Designing an antibody against a DUF2283 protein

How does an antibody grip a surface that mixes aromatic rings, prolines, exposed backbone and charges of both signs? It has to cover the greasy parts while finding partners for the polar groups it buries. That is the problem posed by this site on a DUF2283 domain-containing protein from Polycladomyces.

Target sequence: MKAQVTYDDYAGMGYIYFTPPTPGCVVKTVELEVNSDLMLDFDRNGRLVGIELGGKTSDRLKEWAGRNHIFEKHFHHDKGYFFRFMMTDLPHTLQYAVVEHVVFHFKDDRYNDFIGIDLYDIDQYSESFLVGN

Starting antibody Fv: VH: EVQLQESGPSLVKPSQTLSLTCSVTGDFSDDDSWSWIRKFPGNKLEYMGYIVDVIRIYYHPSLKSRISITRDTSKNQYYLQLNSVTTEDTATYYCASLSRNVWGAGTTVTVSS VL: DIVLTQSPATLSVTPGDSVSLSCRASQSVSIYLHWYQQKSHESPRLLIKYASTLESGIPSRFSGSGSGTDFTLSINSVETEDFGMYFCQQTYLRSYTFGGGTKLEIK

Predicted complex (target, then binder):
């Protein structure tokens, strides 16, 4: 079974899948504006299908390698339901960046210490893949 | 213990598509990365790209318009296609798993009329 | 794209000499810099991984050092079997690039 989270020790690079892989699904890859070590893979409909983390940005992800169903379903009173993955409890101070209904969470104010991600466009994703219900 | 073997034509005409196969045997996982590398006559190595699966495919920017790397999981085979070749594509082509430090023996392809 | 610049391009030595080969990266690759040897008609042979870790089965006369952008491969007392090409390779990001190589040849 292919894991949702992978880590390549040779490259120091992690990957998180948000969808099962399908042929030709990635049509666009961009760097996160605030952190170029975080690459975003989009499909033809503009859906974020996976992210790649390199360098120090990937450090926390190493211990998550091989895991599946890493997301939880949450509710925000203004934004509705969303899927959340967090690698650590939230610090007293949290920084984040927003791209296309996706929120990237960082522990530090320079966007180097990636700790989690929220996916707000939940109809684009499989709950059974992300959460494992 | 993983073993790799390249196969394909040794001669290809300019403007045609170069197609190579990498056959993989032994114990490996679905998360393994399979690379194509080539060595030019001047002893220069070029990393061409890798495949893990249909989402995680990387192509070197200089080749992105002409290269395709694919896999057939039922045959444990990985494929390189390089379109619109010229004599500058004459090289020895290797498939490899870099993280496992396993290389094929290489296959030499000459692009000539 | 990370460019690796190797110097010198050619290094002519007598067996028994000690040599150092340089690899400089256009941006930091942390420790994700590896050294390969390639002799004529052979596949590349991994010598050093992660800047300084000697690969199993490689003679101890080979060593590596550096981090970030500046890396060195050292060969203590070159043997006749060591002549050939030497490449550095980075795997820090997905781009996996090779340096231009250093030819180690007999003087």
């Amino acid at each position: 079974m292919k894991a949702q989270v992978t880590y390549d020790d040779y490259a120091g690079m992690g990957y998180i899948y948000f969808t099962p892989p399908t042929p030709g699904c990635v049509v666009k890859t961009v760097e996160l504006e605030v952190n170029s070590d975080l690459m975003l893979d989009f499909d033809r409909n503009g859906r974020l299908v996976g992210i790649e983390l390199g360098g120090k940005t990937s450090d926390r992800l190493k211990e998550w390698a091989g895991r599946n169903h890493i997301f939880e379903k949450h509710f925000h009173h203004d934004k509705g339901y969303f899927f959340r993955f967090m690698m650590t409890d939230l610090p007293h101070t949290l920084q984040y960046a927003v791209v296309e209904h996706v929120v990237f969470h960082f522990k530090d104010d320079r966007y180097n210490d990636f700790i989690g991600i929220d996916l707000y466009d939940i109809d684009q994703y499989s709950e059974s893949f992300l959460v494992g219900n | 213990e993983v073993q790799l073997q390249e196969s394909g034509p040794s001669l290809v005409k300019p403007s045609q598509t170069l197609s190579l196969t990498c056959s993989v045997t032994g114990d490996f996982s679905d998360d393994d990365s399979w690379s194509w590398i080539r060595k030019f006559p001047g002893n220069k190595l070029e990393y061409m790209g890798y495949i893990v699966d249909v989402i995680r495919i990387y192509y070197h920017p200089s080749l992105k318009s002409r290269i395709s790397i694919t896999r057939d999981t039922s045959k444990n085979q990985y494929y390189l296609q390089l379109n619109s070749v010229t004599t500058e594509d004459t090289a020895t082509y290797y498939c490899a798993s870099l993280s496992r430090n396993v290389w094929g023996a290489g296959t030499t392809v000459t692009v000539s009329s | 794209d990370i460019v690796l610049t190797q110097s010198p391009a050619t290094l002519s030595v007598t067996p028994g000499d000690s040599v150092s080969l340089s690899c400089r990266a256009s941006q930091s690759v942390s420790i994700y810099l590896h050294w390969y040897q390639q002799k004529s008609h052979e596949s590349p042979r991994l010598l050093i991984k992660y800047a300084s870790t000697l690969e199993s089965g490689i003679p101890s006369r080979f060593s590596g050092s550096g981090s970030g952008t500046d890396f060195t491969l050292s060969i203590n007392s070159v043997e006749t079997e060591d002549f050939g090409m030497y490449f550095c390779q980075q795997t820090y990001l997905r781009s996996y690039t090779f340096g231009g190589g250093t030819k180690l040849e007999i003087k």

HC and LC denote the antibody's heavy and light chains, each numbered sequentially. All structures and outcomes here come from computer prediction, and none is measured.

1. What happens with isoleucine in place of LC Thr91, which lies in CDR-L3 against target Tyr10 and Ala11 and hydrogen-bonds to the Tyr10 backbone? Predicted binding is greatly reduced, and the model cannot place the antibody reliably. Isoleucine keeps the branched shape but adds bulk and lacks the hydroxyl, probably leaving that backbone without a partner.

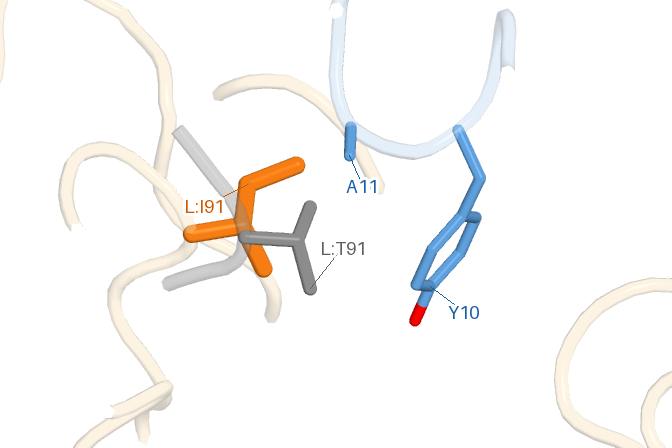
Isoleucine at LC 91, laid onto the earlier pose by target Tyr10 and Ala11, with the old side chain gray, the new orange and the target blue. Each close-up shows one of several predicted models, with close polar atoms joined by dashes; the discussion ignores those that don't recur across predictions.

2. How does a candidate fare with lysine for HC Tyr50, serine for HC Arg56 and glycine for HC Ser99? Arg56 hydrogen-bonds to target Thr6 and lies against Tyr15 and Tyr17, while the other two only graze the target. It ranks far lower, with no dependable pose. Losing arginine's reach is a plausible cause, but the three changes cannot be separated.

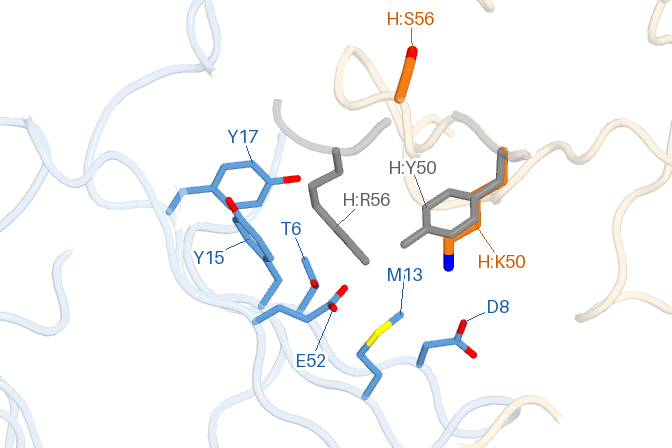
HC Ser56 and Lys50 on the earlier pose, near target Thr6, Met13, Tyr15 and Tyr17.

3. LC His34 and Tyr50 both press on target Tyr10, so what follows from phenylalanine and glutamate in their respective places? The candidate scores far below the starting design, and its placement is uncertain. Phenylalanine may crowd the tyrosine, or glutamate may be repelled by neighboring target Asp9.

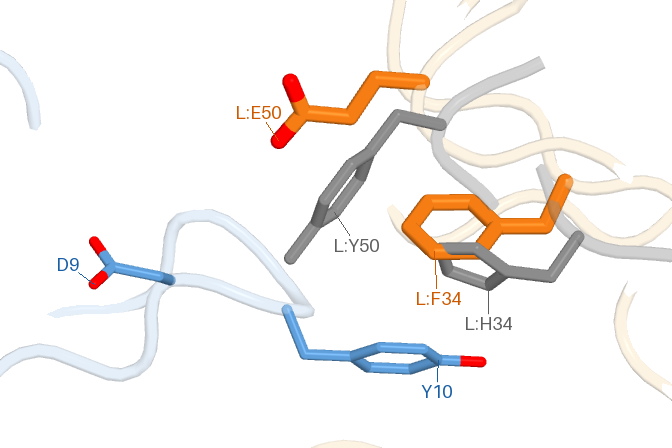
LC Phe34 and Glu50 with target Asp9 and Tyr10.

4. Suppose isoleucine at LC 91 is paired with glutamine in place of LC Tyr32, whose ring covers target Ala11 and Gly12? Predicted binding is reduced, though less steeply than with isoleucine alone. Neither candidate yields a trustworthy complex, so contacts cannot explain the difference.

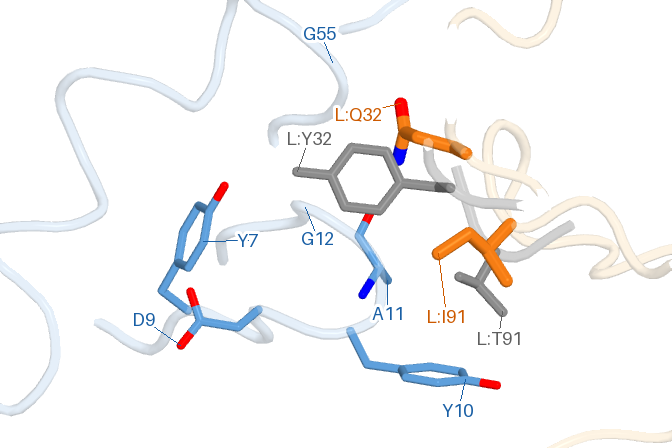
LC Gln32 and Ile91 on the earlier pose, beside target Tyr10, Ala11 and Gly12.

5. What about asparagine in place of HC Arg56, the partner of target Thr6, Tyr15 and Tyr17, with glutamine in place of LC Tyr92, which rests on target Gly55? This candidate ranks far lower and has no settled pose. Asparagine, like serine, is probably too short to do arginine's work, although the LC change may contribute.

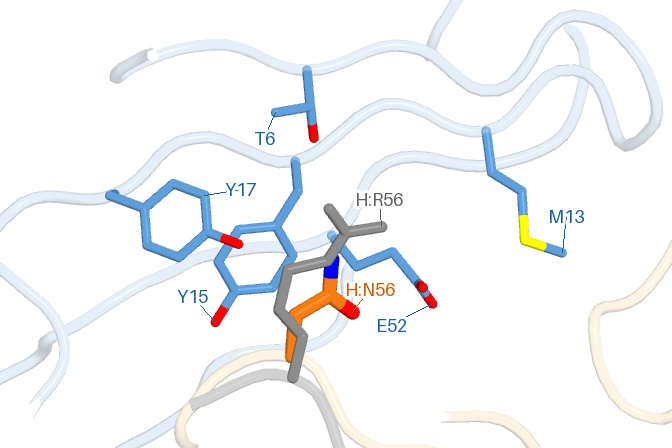
HC Asn56 near target Thr6, Tyr15 and Tyr17.

6. Take threonine in place of HC Val52, which brushes target Lys2 and Tyr17, and lysine in place of LC Thr91, which lies on the target's Tyr10 loop: how does the pair rank? It falls far below the starting design, without a reliable structure. Threonine is close to valine in shape, so suspicion falls on the long, charged lysine.

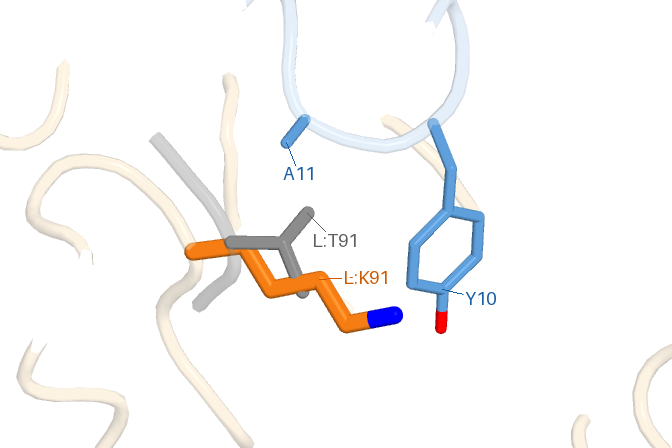
LC Lys91 on the earlier pose, next to target Tyr10 and Ala11.

7. What comes of glutamate in place of HC Val52 and tyrosine in place of LC Leu93, which lightly touches target Asp37 and Gly54? The antibody is predicted to bind much more weakly, in no clear orientation. The faint original contacts do not explain this, though either larger side chain might lack room.

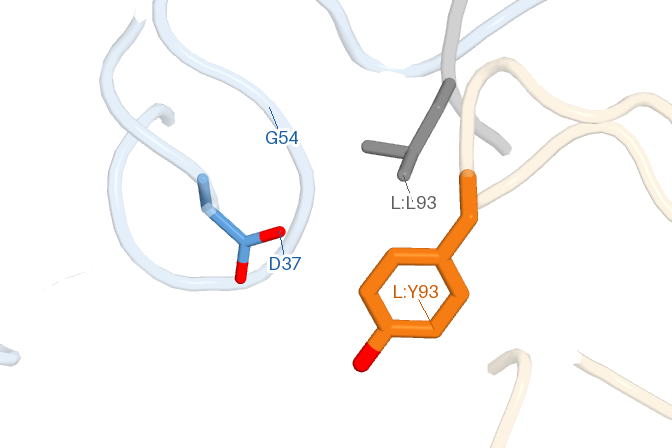
LC Tyr93 with target Asp37 and Gly54.

8. What does phenylalanine do in place of LC Tyr96, a CDR-L3 residue lying against target Ala11? Predicted binding is improved, and this becomes the best design so far. The ring keeps Ala11 and now also meets target Met13. Only a hydroxyl is removed, suggesting that these nonpolar neighbors prefer a plain ring.

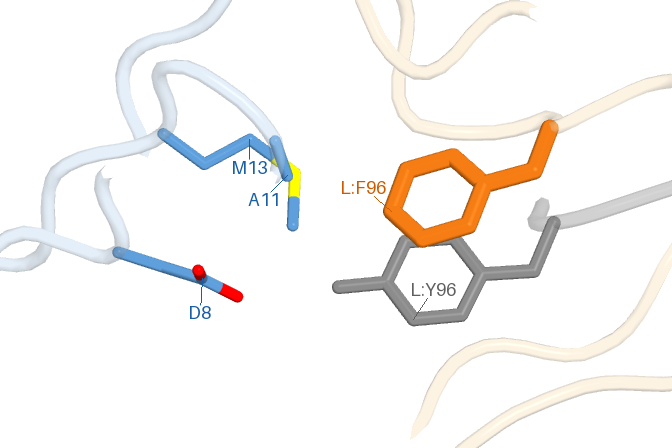
LC Phe96 among target Asp8, Ala11 and Met13.

9. Now consider phenylalanine in place of LC Tyr32, over target Ala11 and Gly12, and leucine in place of the new LC Phe96, against Ala11 and Met13: where does that rank? Far below the best design so far, with no convincing pose. Leucine may fill the space less well than a flat ring, but the lost hydroxyl at 32 could also matter.

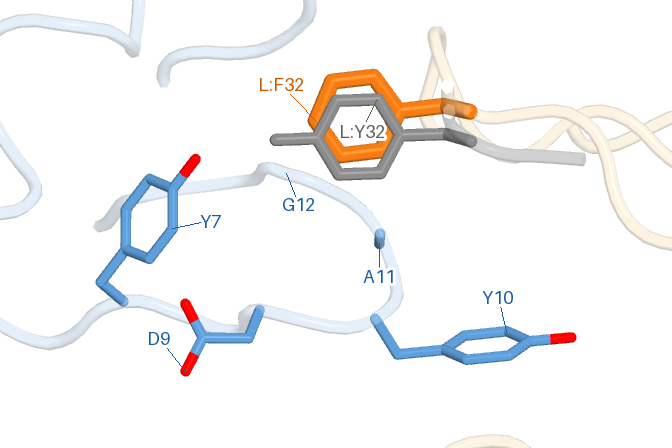
LC Phe32 beside target Tyr10, Ala11 and Gly12.

10. How does arginine serve in place of HC Ile55, which nestles among target Tyr15, Tyr17, Pro21, Cys25 and Val26? The candidate ranks lower. Arginine gains hydrogen bonds to target Thr19 and the Val49 backbone, but loses Tyr15, while HC Asp53 stops packing against Tyr17. The new bonds apparently do not repay putting a charge in a greasy pocket.

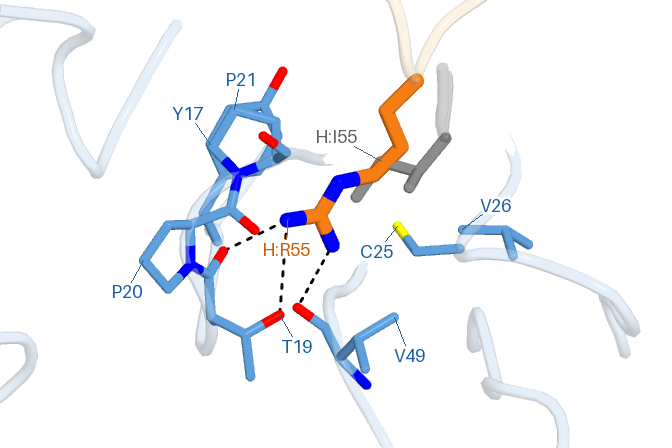
HC Arg55 among target Tyr17, Thr19, Pro21, Cys25, Val26 and Val49.

11. What if leucine replaces the lightly engaged HC Val52, phenylalanine replaces LC Tyr32 over target Ala11 and Gly12, and aspartate replaces LC Tyr50 on target Asp9 and Tyr10? Predicted binding drops sharply, and the arrangement is unresolved. For a second time an acid replaces a ring near Asp9, so repulsion is plausible, though untested alone.

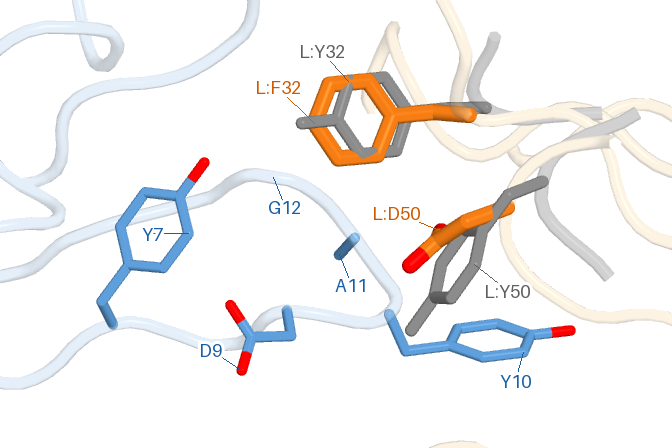
LC Phe32 and Asp50 near target Asp9, Tyr10, Ala11 and Gly12.

12. What is the effect of leucine in place of HC Asp30, which makes a backbone hydrogen bond with target Lys2, and alanine in place of HC Val54, which lies on target Pro21, Thr22 and Pro23? The candidate scores above the best design so far, and both changes are carried forward. Leucine only skims Lys2, while alanine keeps all three loop contacts. A smaller side chain may sit more easily against the prolines, but neither change is isolated.

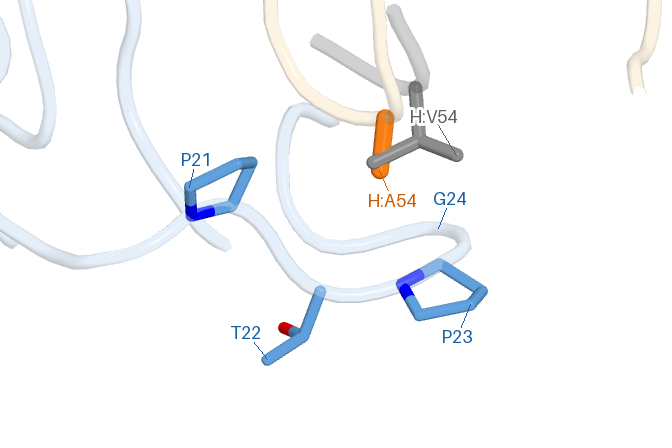
HC Ala54 against target Pro21, Thr22 and Pro23.

13. And with leucine in place of HC Ala54 on that proline loop, plus aspartate in place of LC Thr91 by target Tyr10 and Ala11? The result ranks far lower, with no credible pose. Leucine may be too bulky, and aspartate cannot donate a hydrogen bond as threonine does.

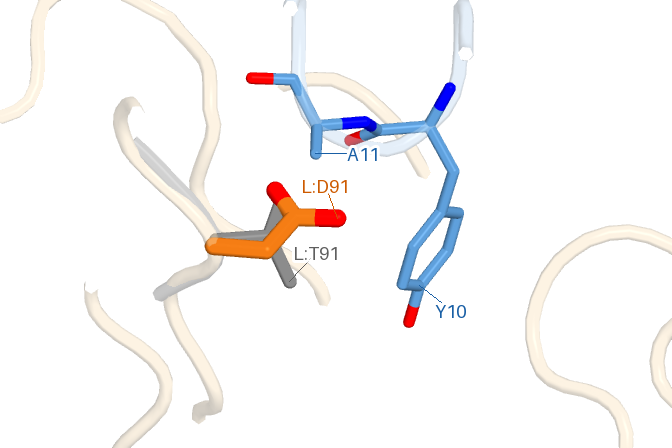
LC Asp91 on the earlier pose, by target Tyr10 and Ala11.

14. How do three changes combine: aspartate back in place of HC Leu30 near target Lys2, arginine for HC Ile55 in its pocket, and lysine for LC Tyr32 over target Ala11 and Gly12? Predicted binding is greatly reduced, and no firm complex emerges. Arginine has already ranked lower alone, making it the leading suspect.

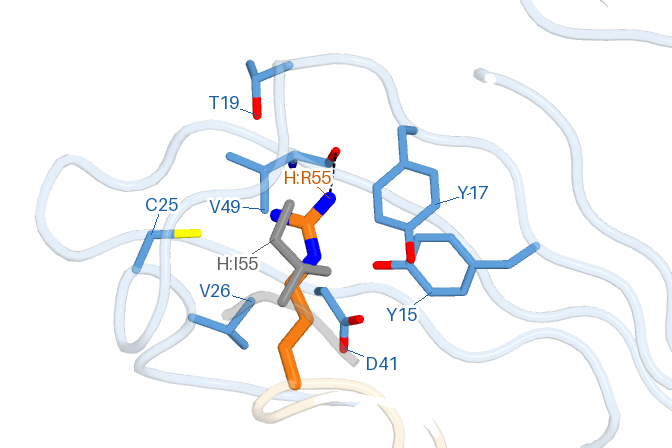
HC Arg55 with target Tyr15, Tyr17, Cys25, Val26 and Val49.

15. What does arginine alone do in place of HC Ile55 in the current design, where isoleucine's pocket includes target Val49? It scores far below the best design so far, again without a reliable pose. This change is therefore enough to account for the previous result, and the pocket appears to prefer a compact hydrocarbon.

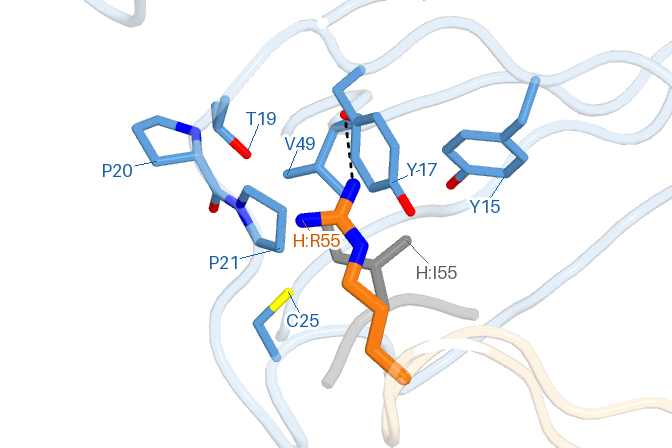
HC Arg55 near target Tyr15, Tyr17, Pro21, Cys25 and Val49.

16. What about aspartate for HC Leu30, near target Lys2, with lysines for both LC Val29, which has no lasting contact, and LC Tyr32, over target Ala11 and Gly12? This candidate is predicted to bind much more tightly, and all three changes are kept. Asp30 regains its backbone bond with Lys2, Lys29 grazes target Ser36, and Lys32 rests on Gly12. LC Thr91 shifts its hydrogen bond to the Ala11 backbone, LC Leu93 settles against target Asp37 and Met39, and LC Phe96 leaves Met13. Positive charge may suit this acidic neighborhood, although neither lysine forms a salt bridge and the credit is shared.

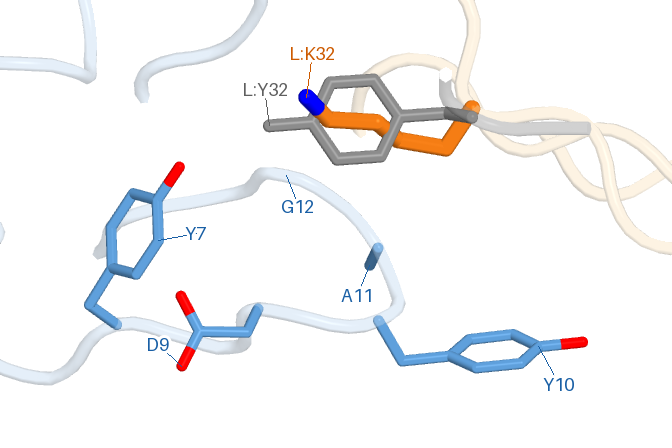
LC Lys32 beside target Asp9, Tyr10, Ala11 and Gly12.

17. What happens with leucine in place of HC Tyr50, which just reaches target Met13 and Glu52? Predicted binding is essentially unchanged, so tyrosine stays. Leucine makes no steady contact, while HC Tyr58 now meets Met13, perhaps compensating at a peripheral position.

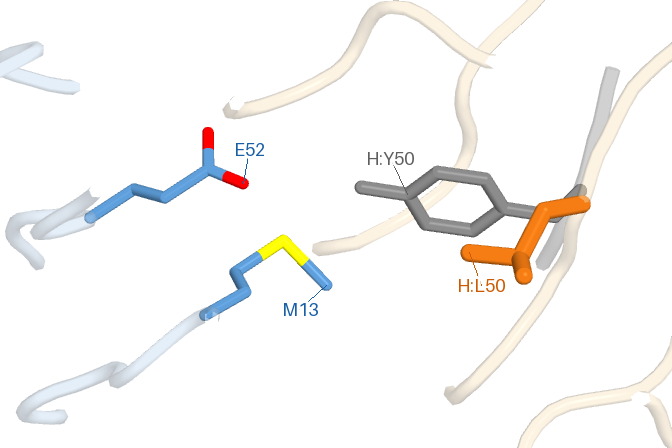
HC Leu50 with target Met13 and Glu52.

The best design overall is candidate 16, which ranks far above the start and has a confidently predicted interface. It differs by HC Ala54 and LC Lys29, Lys32 and Phe96.

Final sequence: VH: EVQLQESGPSLVKPSQTLSLTCSVTGDFSDDDSWSWIRKFPGNKLEYMGYIVDAIRIYYHPSLKSRISITRDTSKNQYYLQLNSVTTEDTATYYCASLSRNVWGAGTTVTVSS VL: DIVLTQSPATLSVTPGDSVSLSCRASQSKSIKLHWYQQKSHESPRLLIKYASTLESGIPSRFSGSGSGTDFTLSINSVETEDFGMYFCQQTYLRSFTFGGGTKLEIK

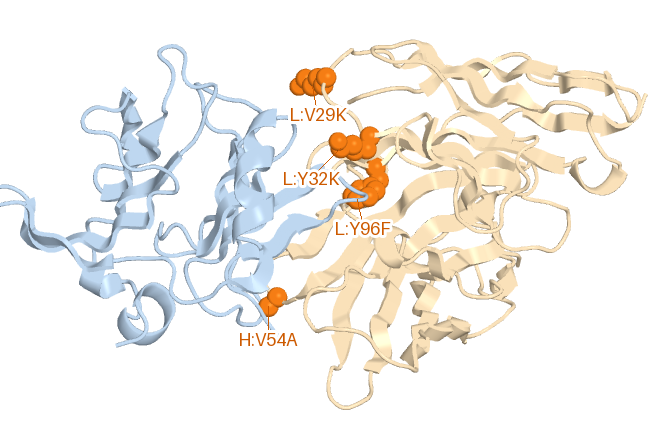
The final complex, target pale blue and antibody pale orange, with changed side chains as orange spheres.

So what does this target want? Around its Tyr10 loop, the predictions favor a small hydrogen-bond donor at LC 91 and a nonpolar ring at LC 96. Target Tyr10 is enclosed by HC Leu98 and LC His34, Tyr36, Tyr50 and Gln89, which supply packing and hydrogen bonds. The lysines at LC 29 and 32 are favored as part of a group of changes.

Across the target's strands and proline loop, the predictions favor hydrophobic Ile55, long Arg56 and, less certainly, small Ala54 on the HC. Charges pair up too: HC Asp31 and Asp53 with target Lys2, and LC Arg94 with target Asp41 and Glu52.

The clearest things to avoid are arginine at HC 55 and isoleucine at LC 91. On evidence from combined changes only, the predictions also disfavor charges at LC 91, acids at LC 50, short side chains at HC 56 and replacements for HC Val52.